Engineer: The target is UPF0738 protein A6K24_07015 from Metabacillus: MNKRVELTKAMIDNNSLILHPESNSIEMQGLQAKGQMLVDSDQLAFIYILETADEFVYAGLPHTIWTELREAKDKGLKVILQIKEQNLELVELFDELDYLLENIKGNANYGEEMEKKVVELFSLT

The starting antibody Fv, numbered sequentially along each chain, is: VH: EVQLVESGGGLVQPGGSLRLSCAASGFALKNGTIHWVRQAPGKGLEWVASINVLLESTSYADSVKGRFTISADTSKNTAYLQMNSLRAEDTAVYYCARSNARFINNKAFDYWGQGTLVTVSS VL: DIQMTQSPSSLSASVGDRVTITCRASQSIDNKLAWYQQKPGKAPKLLIYSATSLQSGVPSRFSGSRSGTDFTLTISSLQPEDFATYYCQQYYSEPFTFGQGTKVEIK

Predicted complex (target, then binder):
């Protein structure tokens, strides 16, 4: 079972969206950004895949931060995971998000609540 | 349109080997988990193996663990089932099927190929 | 492993009849249940996912329902093309398991 950390804190700072984990349970050492995303339709979240040499770590992007995520996407900002004093750019995040948003719109197989929330918070038509 | 086409079935003796192919079109393999499901003559459906290319994960039914290997070649958009140490009870039509791979949640199998027959007979 | 117990194993019905097929899971599977239709010599076709959701392109006479671990596929008015074998399947956890099937035959 892969480790999961929720990125529940989001703030736009200068030209970046800064994301922080909810808990101090994860260290930056050895983490790399894989540039790939998934959907968690049961918990209404996107998942950004991080990796170590040995395993994937799932960074949850819960719907509670989607307003900031949309603003950052509209402005073309970098997305930075910050743990203590260390930063990791979450590369390809908006390219992957665009793919997922196109696949959720009008697709009830994603779950009705997920589809509604995505349409609402990303202003999809 | 999404399509899955199996090939590689045939007649083989017990203890023999076969490799099945599942050629996918209409989607990239990183976006679809591929499942092998078999159906013995006159019987029901049995899940055999799955591969999720994006998450680099494979899984197997207990009845085939250690004998079957599922793999994929993204450059050919094709999944494979290598079947070794075949037994009479492995005789079945083998289907490949797809589910959406962009979820951490399991999803139903929305597209199926037409199947390829494997007969294991002494 | 999660067992899916499907009933009946077969039934005979006439065109126009209302047909009900049931499937019971041996433990909770949330709504992670699918129904498939299979005609002789053909691959299974997805009808219902998430216990109650109709797959695109499937006629509205098909519906699914759930009560706890009991699941039902209903065909409201049987048509000639509906004579087939129907399977339920849980996709909650591996190994993914199917019911034994229900053959719907012409009366």
């Amino acid at each position: 079972m892969n480790k999961r950390v929720e990125l529940t804190k989001a703030m736009i700072d200068n030209n970046s969206l800064i994301l922080h984990p909810e808990s101090n349970s994860i260290e930056m050492q050895g983490l790399q950004a894989k540039g790939q995303m998934l959907v968690d339709s049961d918990q209404l979240a996107f998942i950004y895949i991080l990796e170590t040499a040995d395993e994937f770590v799932y960074a949850g992007l819960p719907h509670t931060i989607w307003t900031e995520l949309r603003e950052a996407k509209d402005k073309g900002l970098k997305v930075i995971l910050q743990i203590k004093e260390q930063n990791l750019e979450l590369v390809e995040l908006f390219d992957e998000l665009d793919y997922l948003l196109e696949n959720i719109k009008g697709n009830a197989n994603y779950g009705e609540e997920m589809e509604k929330k995505v349409v609402e918070l990303f202003s999809l038509t | 349109e999404v399509q899955l086409v199996e090939s590689g079935g045939g007649l083989v003796q017990p203890g023999g080997s076969l490799r099945l192919s599942c050629a996918a079109s209409g989607f990239a393999l990183k976006n679809g988990t591929i499942h092998w499901v078999r159906q013995a003559p006159g019987k029901g459906l049995e899940w055999v193996a799955s591969i999720n290319v994006l998450l680099e994960s494979t899984s197997y039914a207990d009845s085939v663990k250690g004998r079957f290997t599922i793999s994929a070649d993204t450059s050919k958009n094709t999944a494979y089932l290598q079947m070794n140490s075949l037994r009479a009870e492995d005789t079945a039509v083998y289907y490949c099927a797809r589910s959406n791979a962009r979820f951490i949640n399991n999803k139903a199998f929305d597209y199926w190929g037409q199947g390829t027959l494997v007969t294991v007979s002494s | 492993d999660i067992q899916m117990t499907q009933s009946p194993s077969s039934l005979s019905a006439s065109v126009g009849d209302r047909v009900t097929i049931t499937c019971r899971a041996s433990q909770s599977i949330d709504n992670k249940l699918a129904w498939y239709q299979q005609k002789p010599g053909k691959a299974p076709k997805l009808l219902i996912y998430s216990a109650t959701s109709l797959q695109s392109g499937v006629p509205s006479r098909f519906s699914g329902s759930r009560s706890g671990t009991d699941f039902t596929l209903t065909i409201s008015s049987l048509q000639p093309e509906d004579f087939a074998t129907y399977y339920c399947q849980q996709y909650y956890s591996e190994p993914f398991t199917f019911g034994q099937g229900t053959k719907v035959e012409i009366k």

Analyst: Every structure and effect on binding here is a model's prediction, with no assay behind it.

Engineer: Writing H: and L: for the heavy and light chains, and no prefix for the target, what do H:L54N and H:F103N do?

Analyst: Predicted affinity increases, and this design becomes the parent. In CDR-H3, H:F103 packs against V39, S41 and Y110. Asparagine keeps the Y110 contact and hydrogen-bonds to S41 and N109, which may suit this polar patch better. In CDR-H2, H:L54N gives up packing on Q36 and L38. Neither mutation can be credited alone.

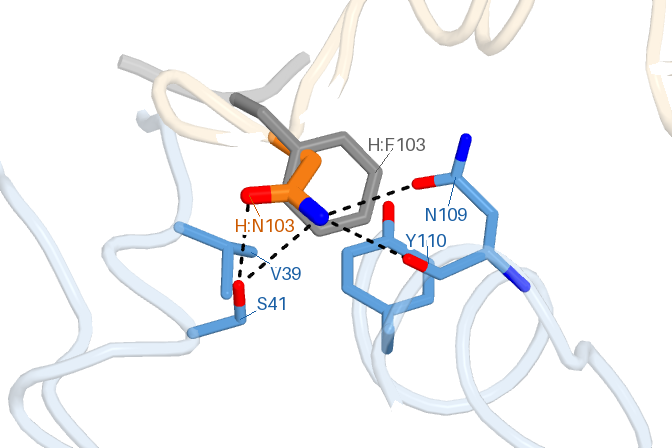
H:F103N beside V39, S41, N109 and Y110, with the old side chain gray, the new one orange and target residues blue. Throughout, dashed lines are the polar contacts of just the one model drawn; the text goes by what most predictions agree on, which may be fewer bonds.

Engineer: What about H:L55S, H:R102K and H:N103H on that parent?

Analyst: The design ranks lower. Lysine keeps the arginine's salt bridge to E96 but loses its hydrogen bond to the M37 backbone. Histidine still bonds to S41 but not N109, and serine drops a marginal contact with Q36. The missing hydrogen bonds are a plausible cause.

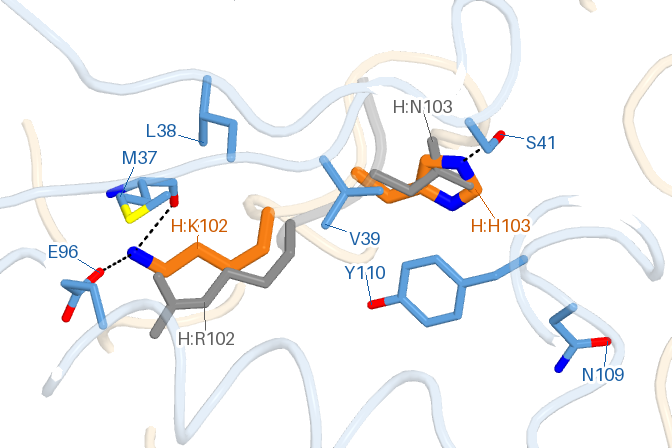
H:R102K and H:N103H with M37, S41, E96 and N109.

Engineer: And L:S56W, in CDR-L2?

Analyst: It is predicted to be neutral, so the parent stays. Tryptophan rests against A108, which serine only grazes, but that extra contact appears to add little.

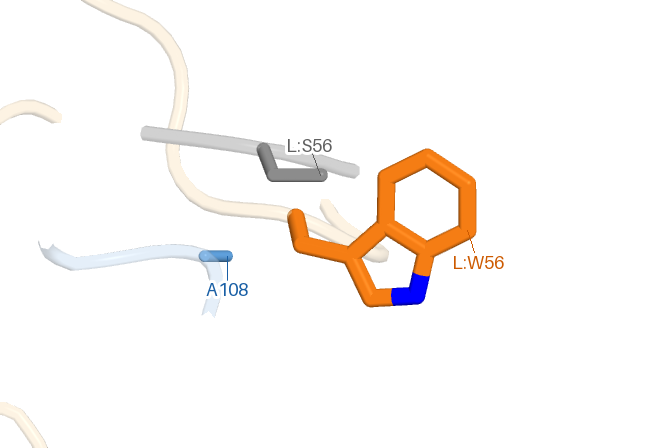
L:S56W next to A108.

Engineer: How do H:N100L and H:R102N fare?

Analyst: Predicted affinity is far lower. Leucine still lies against N109 and Y110, but its side chain cannot make the hydrogen bonds that H:N100 offers them. The short, neutral H:N102 retains the backbone bond to V39 while losing the E96 salt bridge and the M37 bond. Either set of losses could matter.

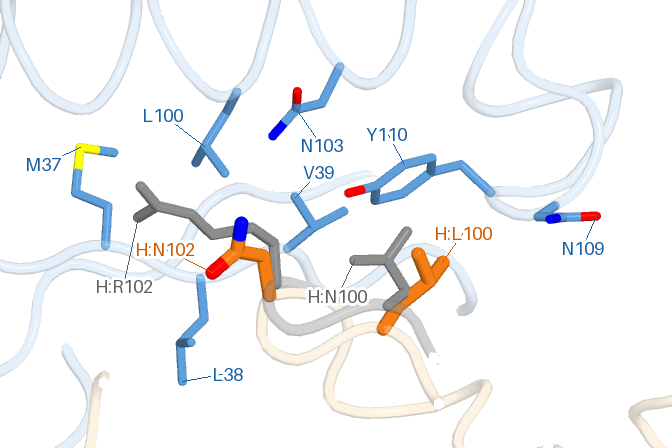
H:R102N and H:N100L with M37, V39, N109 and Y110.

Engineer: What happens with H:N105P?

Analyst: It is predicted to impair binding severely. H:N105 hydrogen-bonds to the side chains and backbones of S41 and D42. Proline only packs against D40 and D42, and the antibody shifts on the target. Its rigid ring and missing backbone NH may distort the loop.

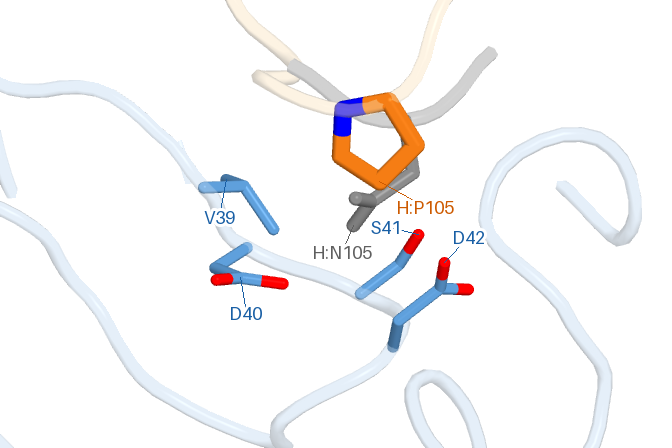
H:N105P beside D40, S41 and D42.

Engineer: And H:N103T with H:I104N?

Analyst: This design ranks far lower. No reliable binding arrangement emerges, so its contacts are unknown. In the parent, H:I104 lies against L38, D40 and I47 while its backbone bonds to V39. A polar replacement may suit that partly hydrophobic surface poorly, though H:N103T also puts the bonds to S41 and N109 at risk.

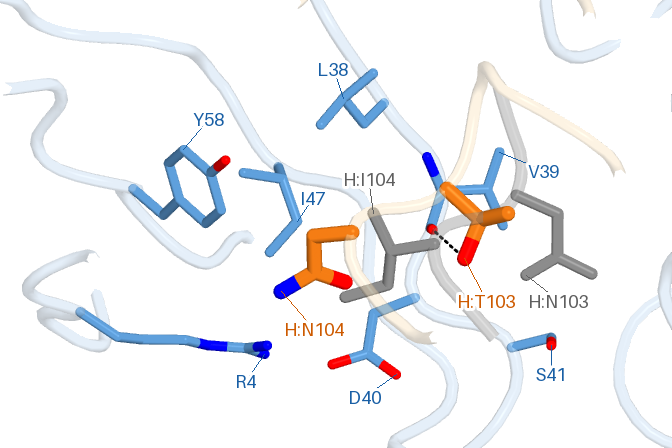
H:I104N and H:N103T with L38, V39, S41 and I47.

Engineer: What comes of H:N100Q, H:N103L and H:I104T?

Analyst: Predicted affinity decreases sharply. Again the placement is too uncertain to read new contacts from. The mutations replace two asparagines that bond to N109 and the isoleucine that covers L38 and I47, and their effects cannot be separated.

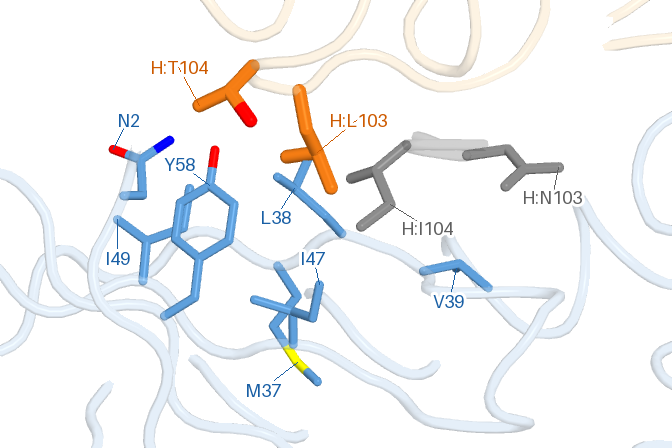
H:I104T and H:N103L laid onto the parent's pose, near L38, V39, I47 and Y58.

Engineer: How about H:N100I and H:I104Y?

Analyst: The pair is predicted to be deleterious. Tyrosine keeps the contacts of H:I104 and also reaches Y58. H:I100, however, touches only N109 and loses the hydrogen bonds to N109 and Y110. That loss may outweigh the added packing, although the bulky tyrosine could carry its own cost.

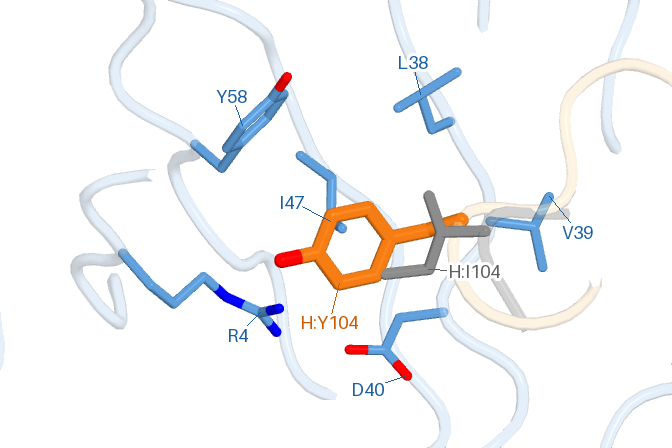
H:I104Y among L38, D40, I47 and Y58.

Engineer: What does H:N105M do?

Analyst: Predicted affinity is about unchanged, and the parent is kept. Methionine trades the hydrogen bonds to S41 and D42 for packing along D40 and D42. Those bonds therefore look replaceable, which suggests that proline's problem lies more in loop geometry.

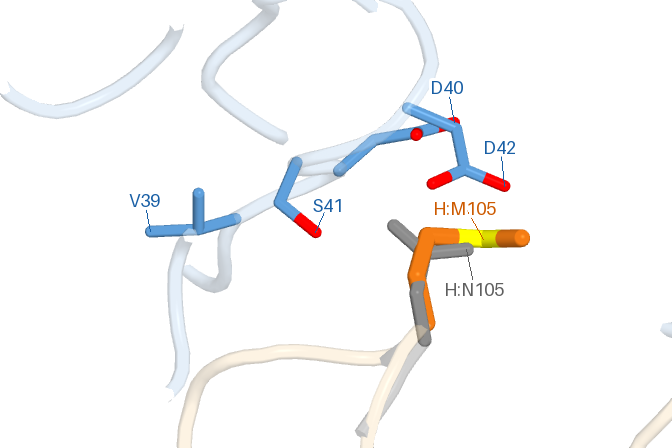
H:N105M beside D40, S41 and D42.

Engineer: And H:R102H together with H:N105Y?

Analyst: They are predicted to impair binding greatly. Histidine, shorter than arginine and mostly uncharged, loses the links to E96 and M37. Tyrosine leans on D42 without the asparagine's hydrogen bonds. Since methionine manages without those bonds, the lost arginine or the ring's bulk is the likelier cause.

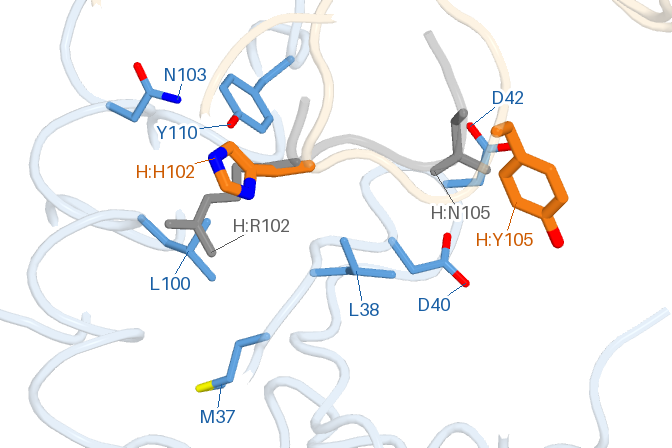
H:R102H and H:N105Y with M37, D40, D42 and L100.

Engineer: What about H:N100Q, H:N103I and H:N106S?

Analyst: Predicted affinity is much lower. All three parent asparagines hydrogen-bond to N109. Glutamine and isoleucine are left with only packing on Y110, and serine makes no lasting contact. The polar network around N109 seems to matter as a whole.

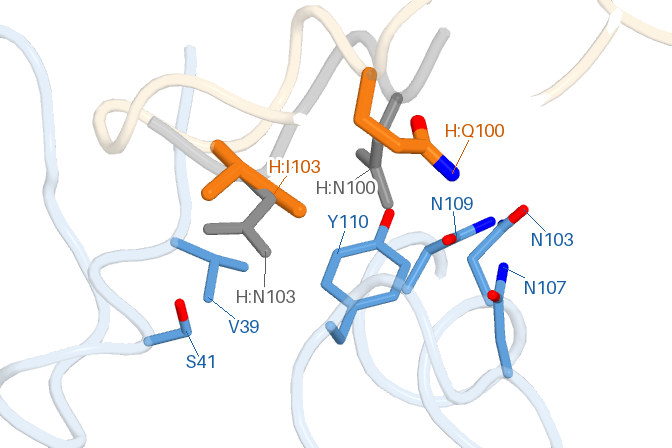
H:N103I and H:N100Q with S41, N109 and Y110.

Engineer: How does H:N100D fare?

Analyst: It is predicted to improve binding and gives the new parent. Aspartate keeps the bonds to N109 and Y110 and adds others to the target's N103 and N107. It is nearly the same shape as asparagine, and its carboxylate is a strong acceptor, which probably suits these surrounding hydrogen-bond donors.

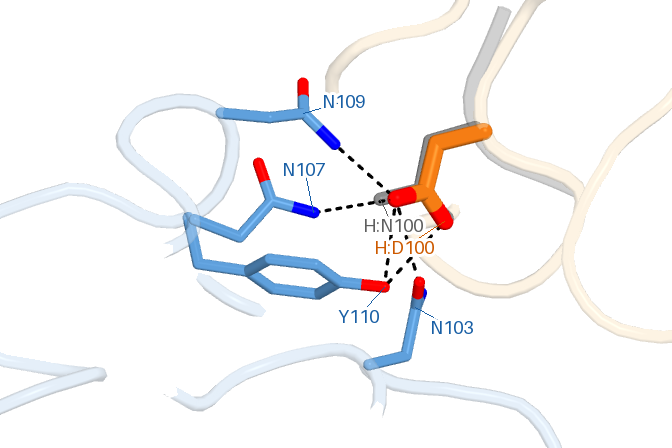
H:N100D among the target's N103, N107, N109 and Y110.

Engineer: And H:I104R on that parent?

Analyst: Predicted affinity decreases. Arginine keeps the backbone bond to V39 and lies against D40 and Y58, but gives up the isoleucine's packing on L38, V39 and I47. It also brings a positive charge close to R4. Both repulsion and lost hydrophobic contact may contribute.

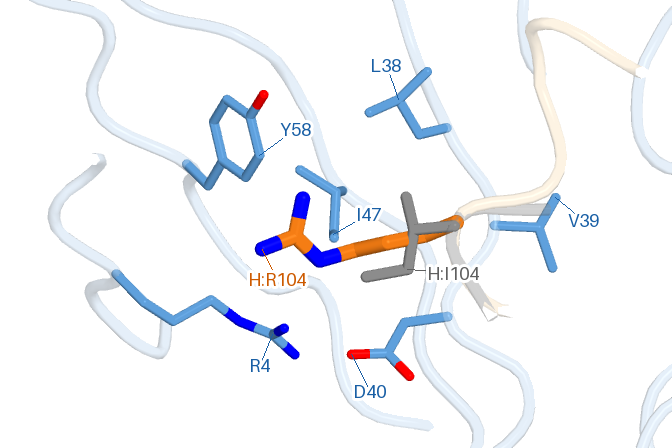
H:I104R with R4, L38, D40, I47 and Y58.

Engineer: What do H:N54L, H:D100N and L:Y49G do together?

Analyst: The design ranks higher and becomes the parent. Restored H:L54 packs against L38 in place of hydrogen bonds to Q36 and M37, while nearby H:L55 gains contact with F56 and H:E56 a salt bridge to K34. H:D100N gives back the bonds to the target's N103 and N107, and the framework mutation L:Y49G removes a faint contact with A108. Since aspartate ranks above asparagine in isolation, the gain probably comes from one or both of the other mutations.

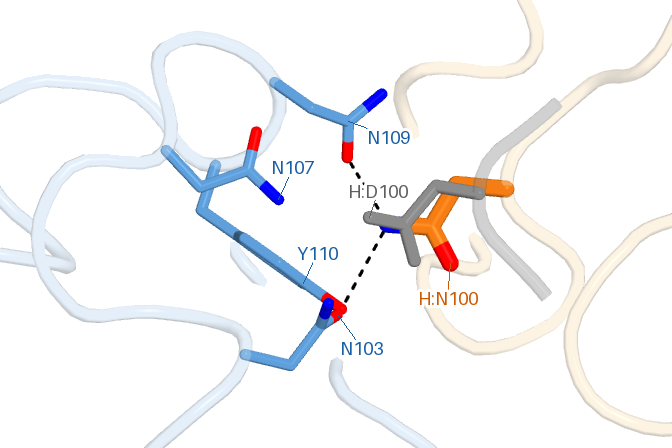
H:D100N among the target's N103, N107, N109 and Y110.

Engineer: How about H:N100Y with H:N105Y?

Analyst: The combination is predicted to be strongly deleterious. H:Y100 bonds to Y110 but no longer to N109, and H:N103 and H:N106 also lose bonds to N109. H:Y105 exchanges the bonds to S41 and D42 for one to D40. The large rings may be hard to fit where compact side chains sit.

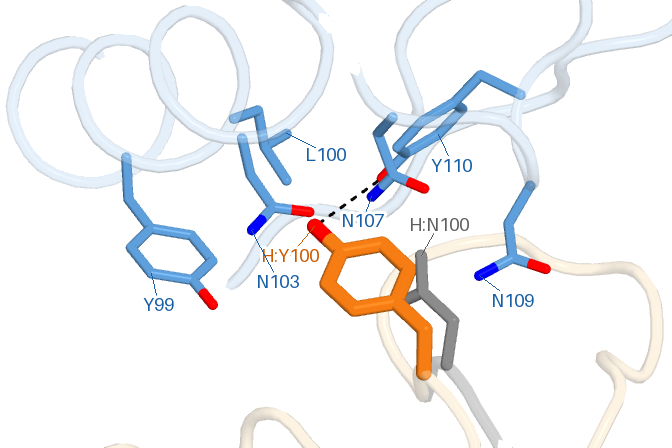
H:N100Y near N107, N109 and Y110.

Engineer: And H:N31G with H:N105Y?

Analyst: This ranks far lower than the parent. Glycine removes the CDR-H1 contact with Y99, and tyrosine again bonds to D40 instead of S41 and D42. The salt bridges from H:K30 to E96 and H:E56 to K34 disappear too. Every design containing H:N105Y ranks far lower, which casts suspicion on it, but none isolates it.

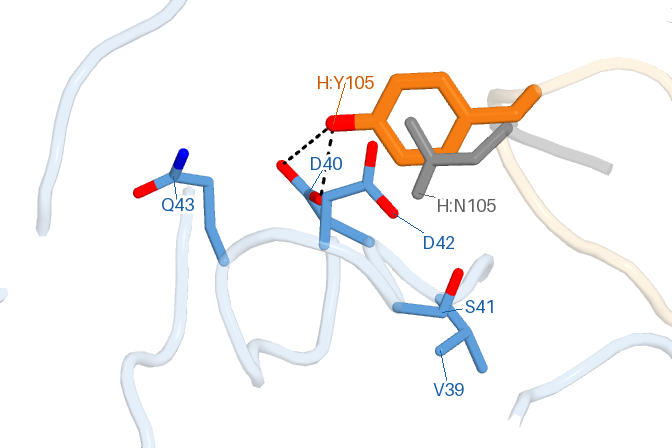
H:N105Y beside D40, S41 and D42.

Engineer: What does L:S56E do?

Analyst: It ranks about the same and is not carried forward. Serine skims A108, and glutamate only brushes G106 and A108. As with tryptophan, the position seems too peripheral to matter much.

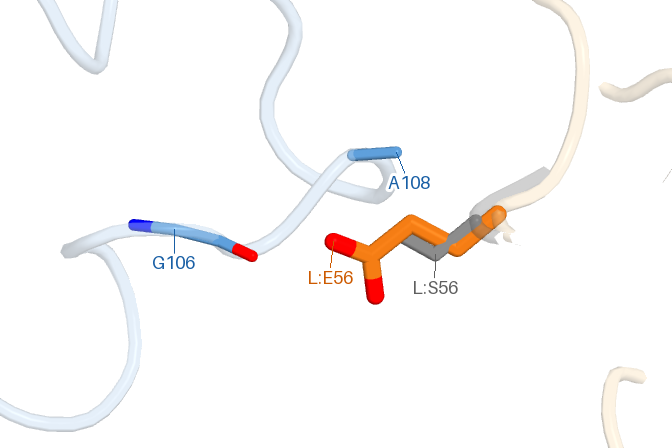
L:S56E near G106 and A108.

Engineer: Which design is best overall?

Analyst: The one produced by H:N54L, H:D100N and L:Y49G, whose predicted affinity is far higher than the starting antibody's, with a confidently modelled interface. After the reversions, it differs from the start only by H:F103N and L:Y49G. Its sequence is: VH: EVQLVESGGGLVQPGGSLRLSCAASGFALKNGTIHWVRQAPGKGLEWVASINVLLESTSYADSVKGRFTISADTSKNTAYLQMNSLRAEDTAVYYCARSNARNINNKAFDYWGQGTLVTVSS VL: DIQMTQSPSSLSASVGDRVTITCRASQSIDNKLAWYQQKPGKAPKLLIGSATSLQSGVPSRFSGSRSGTDFTLTISSLQPEDFATYYCQQYYSEPFTFGQGTKVEIK

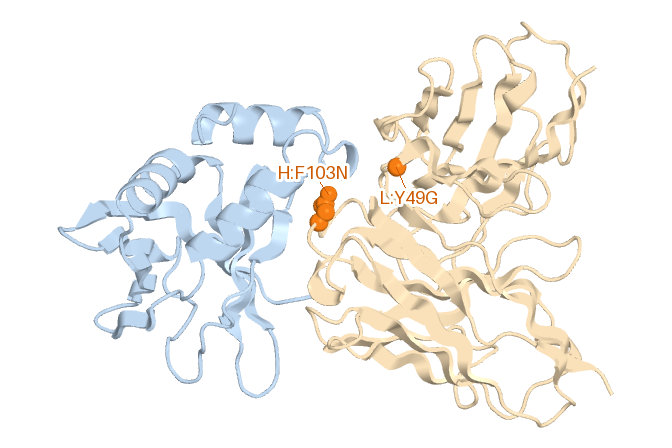
The whole final complex, with the target pale blue, the binder pale orange and the side chains that differ from the start as orange spheres.

Engineer: So what does this target want from a binder?

Analyst: The predictions favor an interface carried by CDR-H3, with the backbones of H:R102 and H:I104 bonded to the target strand at V39. Arginine at H:102 has the reach and charge to engage both M37 and E96, while hydrophobic isoleucine at H:104 covers L38 and I47. Around N109 and Y110, they favor compact hydrogen-bonding side chains: aspartate or asparagine at H:100, and asparagine at H:103 and H:106. H:105 accepts asparagine or flexible methionine. Support comes from H:L54 on L38, H:L55 on F56, H:N31 on Y99, and salt bridges from H:K30 to E96, H:E56 to K34 and L:K32 to D42.

The predictions argue against proline at H:105 and against arginine at H:104, next to R4. With less certainty, because the mutations come in combinations, they also disfavor replacing H:R102, small polar residues at H:104, hydrophobic or bulky ones at H:100 and H:103, and tyrosine at H:105.